Q: How does a nanobody grip a site where greasy strand residues lie among charged ones, with a helix alongside? The target is a dodecin domain-containing protein from Nitrososphaera.

Target: MVFKYIDILGESTKSFEDAVQNAITETAKTVKDIRTAEVMKMNAIVNSDKIVEYQAVVRVAFRVRRKEG

Starting nanobody: EVQLLESGGGLVQPGGSLRLSCAASGFNFSVYAMSWVRQAPGKGPEWVSGINTSGDLIYYADSVQGRFTISRDNSKNTLYLQMNSLRAEDTAVYYCARSKYFSPEYFGNLGYFDSRGQGTLVTVSS

Folding the sequences together gives this model.
């Protein structure tokens, strides 16, 4: 049993929480058995004193089975 | 507008060294994973090396492992590739590319890179 990691940028117009969830949802399309998501960085894009986009860099950990383990 | 501008290419003898730079603008560089991709004359593009947002995870293609060093400076919005012990087979146009994804599972599929620059030509020849 081993863990592998994917770093992914999640984006949302609604919130940082939604940006993180979108990163997890997108990762789930290509990997199974996601166990943790670590938020590495948050960033907001601002226009005319309004947040127009939330960005989160997320490290997703998932399990893969080793044939011998 | 997203802009990636590579520089530092040129003509060098086998065994020589070059340092490539990629100046990024029009986006928040620090939240994107970055890679170098090269295309030799008459061949398809080949992923060379990648670095995550903070620089704490780095991968290299087997063909360049031990000879090339990728780095980034997020305060200068710049990606670098130090190329040592250059060989004739390293001759290619080198592109700086950004991605929302960083994992070995994605490096072989160049469709996961959403932007690249115009490239800088590296020629390794006697």
């Amino acid at each position: 049993m081993v863990f592998k990691y994917i770093d992914i940028l999640g984006e949302s117009t609604k919130s940082f929480e939604d940006a993180v969830q979108n990163a997890i949802t997108e990762t789930a399309k290509t990997v199974k058995d996601i166990r943790t998501a670590e938020v590495m960085k948050m960033n907001a894009i601002v226009n005319s004193d309004k947040i127009v986009e939330y960005q989160a860099v997320v490290r997703v950990a998932f399990r893969v089975r080793r044939k011998e383990g | 507008e997203v802009q990636l501008l590579e520089s530092g290419g040129g003509l060098v003898q086998p065994g020589g060294s070059l340092r490539l730079s990629c100046a990024a603008s029009g986006f928040n560089f620090s939240v994107y994973a970055m890679s170098w991709v090269r295309q030799a004359p008459g061949k398809g593009p080949e992923w060379v090396s990648g670095i995550n947002t903070s620089g704490d995870l780095i991968y290299y293609a087997d063909s360049v492992q031990g000879r090339f060093t990728i780095s980034r400076d997020n305060s200068k919005n710049t990606l670098y590739l130090q190329m040592n012990s250059l060989r004739a087979e390293d001759t290619a146009v080198y592109y700086c590319a950004r991605s929302k994804y960083f994992s070995p599972e994605y490096f072989g599929n160049l469709g996961y890179f959403d932007s690249r620059g115009q490239g800088t030509l590296v020629t390794v020849s006697s």

A: It has to cover nonpolar surface while giving the charges a partner or access to water. Every structure and outcome here is computed, with no binding measurements behind it. Numbering runs sequentially along each chain, not by an antibody scheme.

Q: The first candidate is N52→R/Y101→R/E105→D. Binder N52 hydrogen-bonds to target D7, Y101 rests on target I8 and hydrogen-bonds to E26, and E105 forms a salt bridge with target K4. Tighter or looser binding?

A: Much looser, by prediction, so the starting nanobody remains the working design. No reliable pose emerges. Arginine may fit poorly where asparagine and tyrosine sat, but the three mutations share the blame.

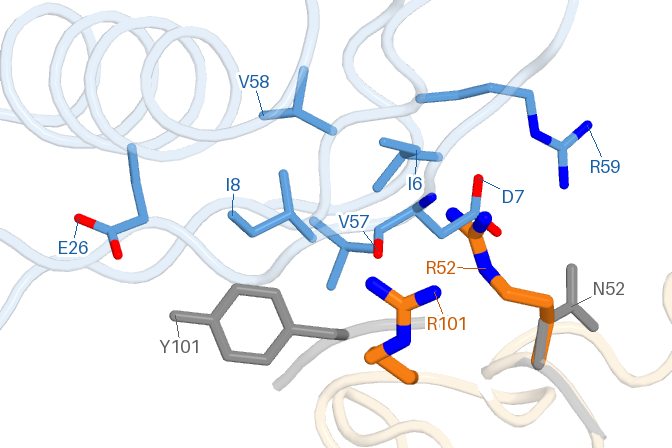
Y101→R and N52→R are overlaid on the earlier pose near target D7, I8 and E26, with old side chains gray, new ones orange and target residues blue. Here and below, any dashes link polar atoms that lie close in one sampled model; the text follows the consensus of the predictions, so the two can differ.

Q: What verdict would you give E105→G alone, replacing the partner of target K4?

A: Unfavourable; predicted binding goes down, and the pose is uncertain. Glycine offers nothing in place of the salt bridge and may loosen CDR3.

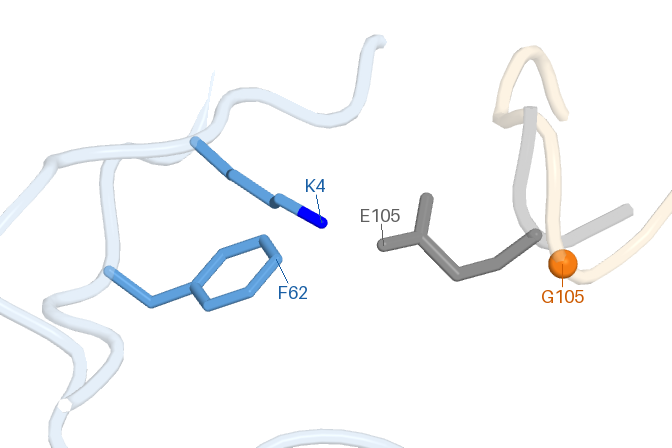
E105→G is shown beside target K4 and F62.

Q: In CDR2, D56 pairs with target R59. Imagine changing only D56→I. How would affinity compare?

A: Predicted affinity is far lower, with no dependable placement. Isoleucine cannot answer arginine's charge, which probably matters here.

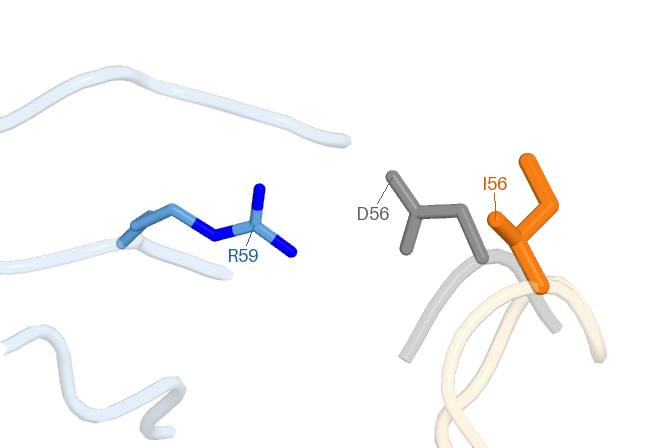
D56→I is shown with target R59.

Q: Binder Y106 lies against target I6 and hydrogen-bonds to T30 on the helix. Should Y106→S count as a gain?

A: No, it is predicted to lose binding. Serine makes no lasting contact, presumably because it is too short, despite keeping a hydroxyl.

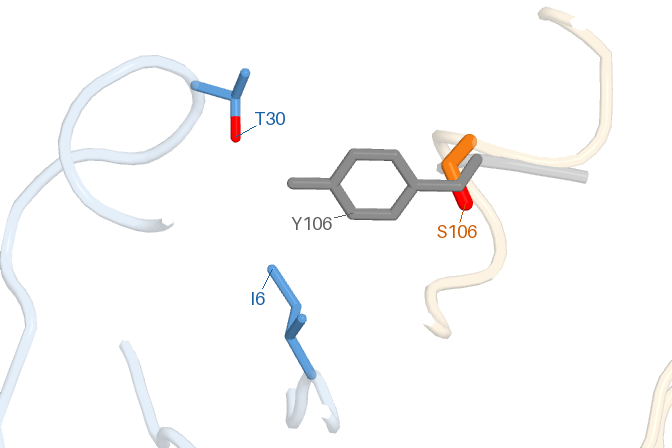
Y106→S appears beside target I6 and T30.

Q: Binder N28 hydrogen-bonds to target N43, F102 pairs backbone to backbone with target D7, and E105 meets target K4. Is N28→F/F102→Y/E105→F stronger or weaker?

A: Much weaker in the prediction. With no trustworthy pose, contacts cannot tell us which mutation is responsible.

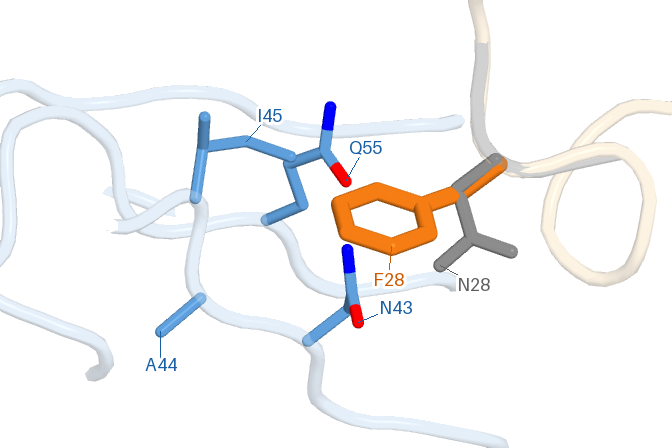
N28→F is overlaid on the earlier pose near target N43, I45 and Q55.

Q: T53 in CDR2 touches target V57. Tighter or looser after T53→F?

A: Predicted binding is far tighter, and this becomes the working design. The ring keeps target V57 and also reaches M40 and K41. It probably covers nonpolar surface that threonine leaves open, since even lysine has a greasy stem.

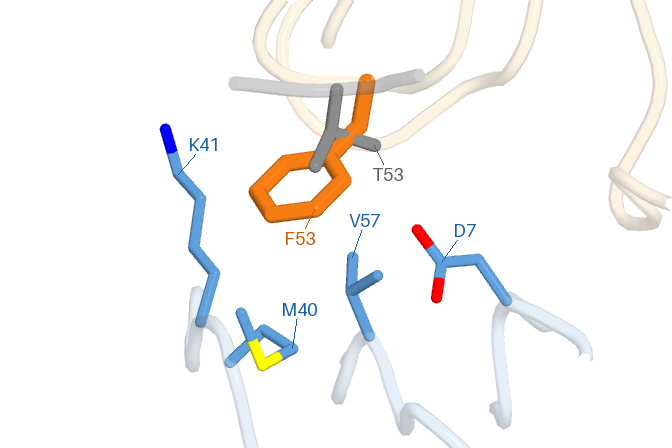
T53→F is shown among target M40, K41 and V57.

Q: What about S30→D/K100→R/Y106→D? Binder S30 hydrogen-bonds to target K41, K100 holds target L9 and E11, and Y106 covers target I6 and T30.

A: Unfavourable; computed binding falls. D30 forms a salt bridge with target K41, and R100 preserves the backbone bond to L9 and the salt bridge to E11. D106 has no stable partner, making it the likeliest culprit, though this candidate does not isolate it.

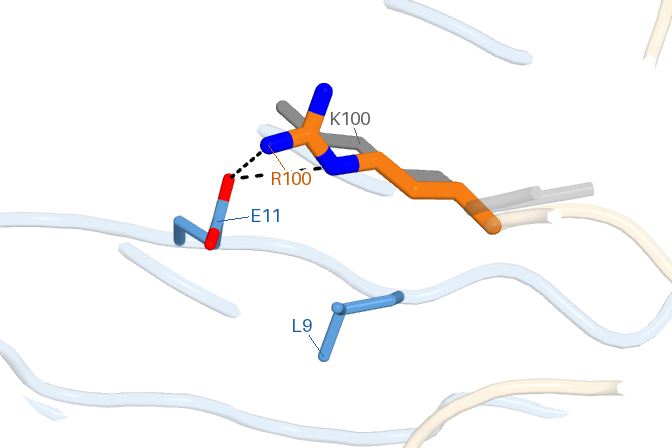
K100→R appears with target L9 and E11.

Q: V31 in CDR1 nestles among target L9, K41 and V57. How would V31→F compare with the working design?

A: Its expected affinity is much lower, and its placement is unresolved. The space that suits valine may be too small for a ring.

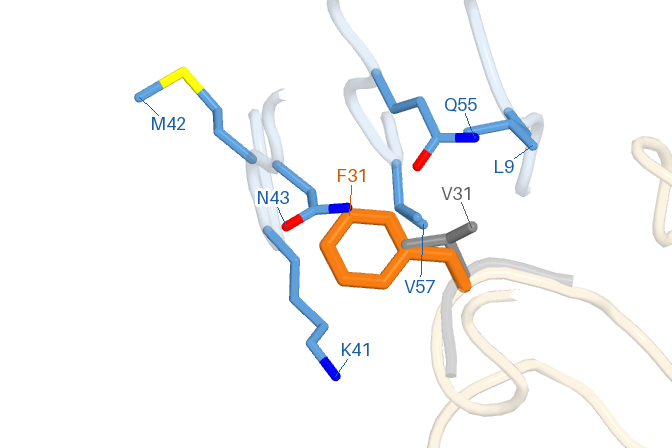
V31→F is shown near target L9, K41 and V57.

Q: Does S30→F/D56→Y/L57→G gain binding? S30 bonds to target K41, D56 pairs with target R59, and L57 only grazes target D7 and R59.

A: No, the predicted loss is large, with no convincing pose. Removing the D56 charge may contribute, as suspected for isoleucine, but the other mutations could too.

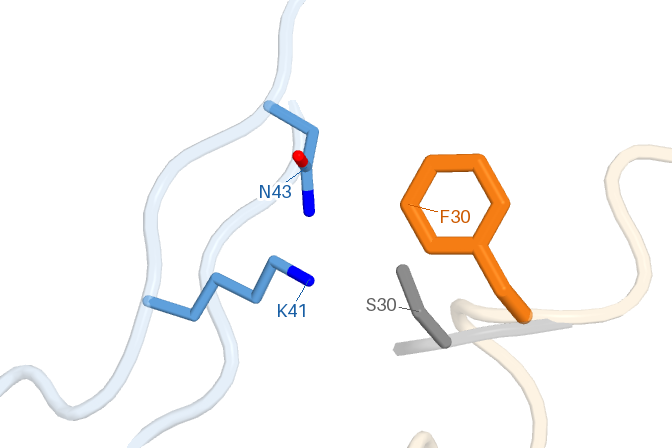
S30→F appears beside target K41 and N43.

Q: E105→L replaces the glutamate paired with target K4. Stronger or weaker?

A: Stronger, as modelled, so L105 joins F53 in the working design. Leucine settles against target I6 and F62. The salt bridge seems dispensable when nonpolar packing replaces it, something glycine cannot supply.

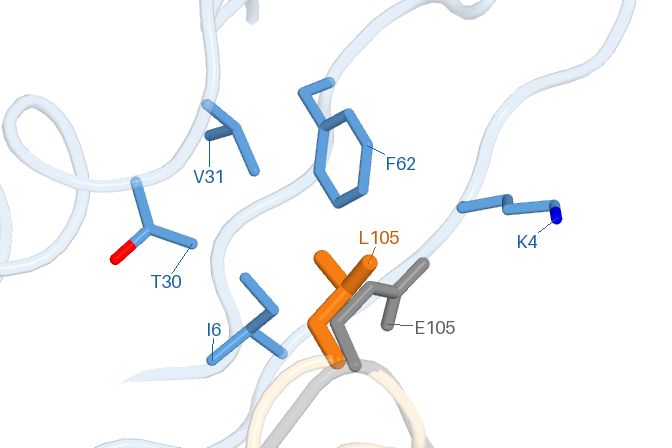
E105→L is shown with target K4, I6 and F62.

Q: Binder F53 now spans target M40, K41 and V57. Tighter or looser after F53→A?

A: Looser, by prediction. Alanine retains only target V57, which supports the idea that the ring's reach matters.

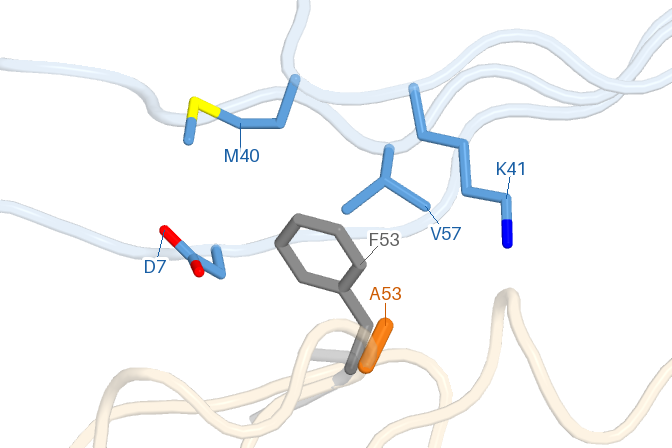
F53→A appears near target M40, K41 and V57.

Q: And your verdict on F53→T, putting threonine back at that same patch?

A: Very unfavourable; predicted binding drops sharply. Threonine also touches only target V57, and binder N28 loses a hydrogen bond it has been making to target Q55. Lost packing probably contributes, though the local contacts do not explain why threonine fares worse than alanine.

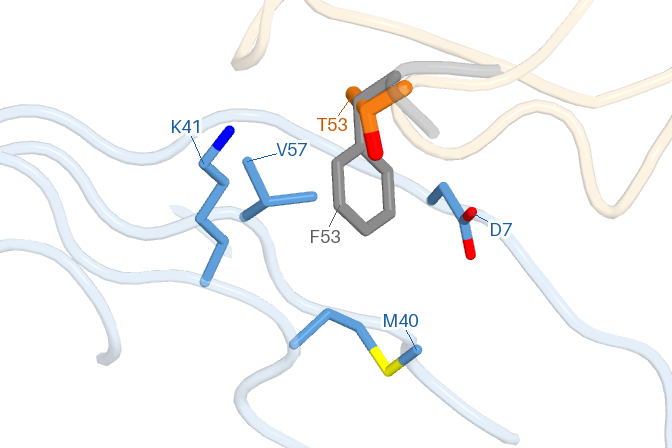
F53→T is shown against target M40, K41 and V57.

Q: Suppose the only change is V31→Y, at the valine between target L9, K41 and V57. How does affinity compare?

A: It is predicted to be far lower. Tyrosine keeps those neighbours, adds target M42, N43 and Q55, and hydrogen-bonds to the M42 backbone, while binder N28 loses its bond to N43. Taken with phenylalanine's result, this suggests crowding: touching more residues need not mean fitting better.

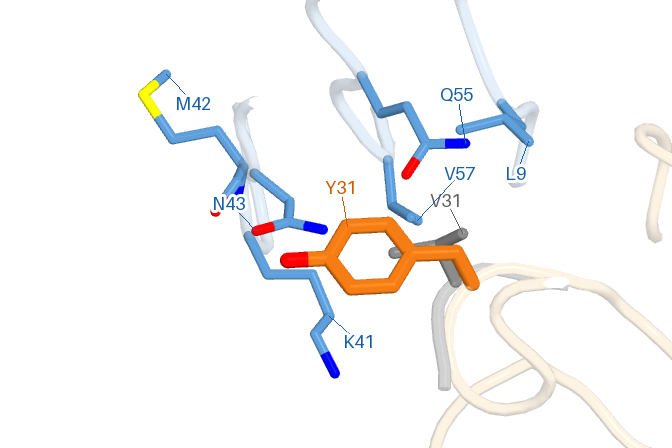
V31→Y appears among target L9, K41, M42, N43, Q55 and V57.

Q: Is Y106→D by itself a gain, replacing the tyrosine on target I6 and T30?

A: No, it brings a large predicted loss. Aspartate finds no consistent contact, and binder L105 also comes off target I6. As with serine, the missing ring is a likely cause, and it may support the neighbouring leucine too.

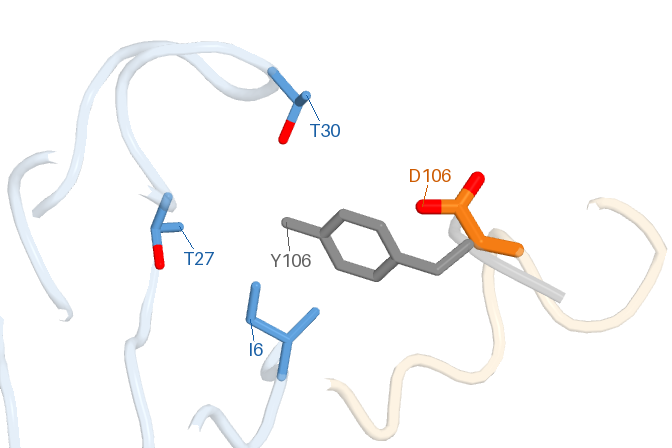
Y106→D is shown near target I6, T27 and T30.

Q: F53→Y adds a hydroxyl to the ring on target M40, K41 and V57. Stronger or weaker?

A: Neither; predicted binding is about on par, and the working design keeps F53. Tyrosine covers the same residues, so the ring appears to be what counts. Binder Y106 loses its hydrogen bond to target T30 without evident net cost.

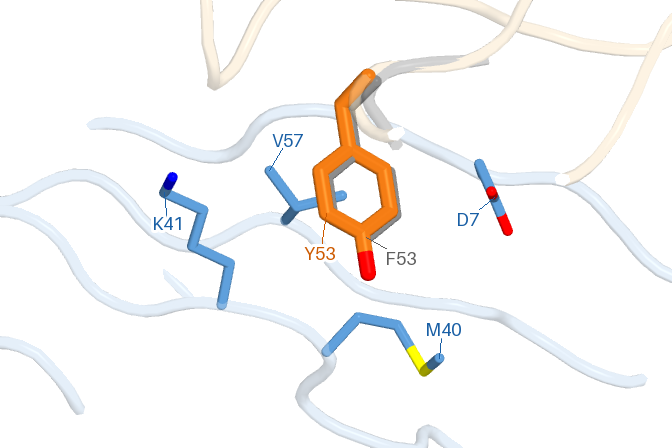
F53→Y appears beside target M40, K41 and V57.

Q: Binder N28 hydrogen-bonds to target N43 and Q55, S30 bonds to target K41, and F53 covers target M40, K41 and V57. Tighter or looser after N28→V/S30→D/F53→H?

A: Tighter in the prediction, and all three enter the working design. V28 leans on target I45, D30 forms a salt bridge with K41, and H53 keeps phenylalanine's partners. The new packing and charge pairing may both help, but no mutation can be credited individually.

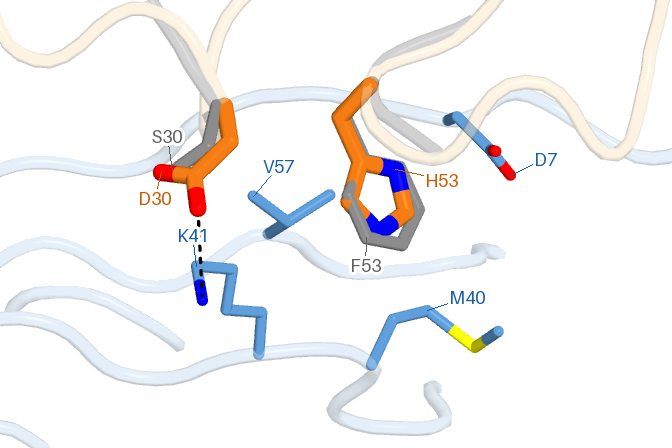
F53→H and S30→D are shown with target D7, M40, K41 and V57.

Q: Which design comes out best overall?

A: The one carrying N28→V/S30→D/T53→H/E105→L. Its predicted binding is far better than the starting nanobody's, and its interface is modelled with confidence.

Final nanobody: EVQLLESGGGLVQPGGSLRLSCAASGFVFDVYAMSWVRQAPGKGPEWVSGINHSGDLIYYADSVQGRFTISRDNSKNTLYLQMNSLRAEDTAVYYCARSKYFSPLYFGNLGYFDSRGQGTLVTVSS

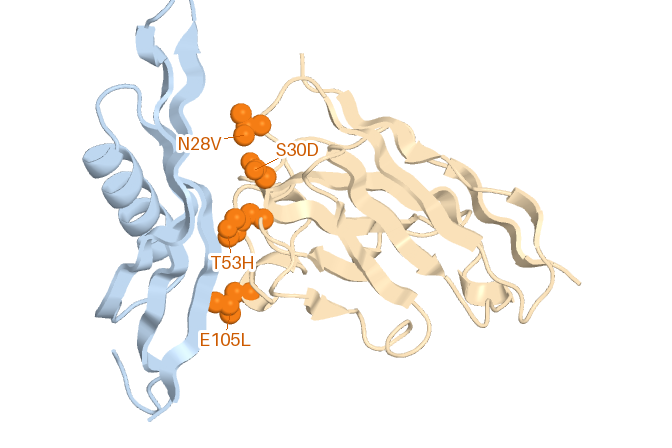
The whole final complex shows the target in pale blue and the binder in pale orange, with side chains changed from the start as orange spheres.

Q: So what does this target want from a binder?

A: The predictions favour a CDR3 whose backbone at 100 and 102 pairs with target L9 and D7, with K100 meeting E11 and Y101 meeting I8 and E26, although no candidate isolates those contacts. Nearby, they favour leucine at binder 105 against target I6 and F62, and tyrosine at 106 over I6 and T30.

Across the strands, they favour a ring at binder 53 covering target M40, K41 and V57, a compact valine at 31, and an acid at 56 facing target R59. Binder V28 and D30 are supported only in combination with H53. They disfavour rings at 31, small side chains at 53 or 106, glycine at 105, and giving up the charge at 56.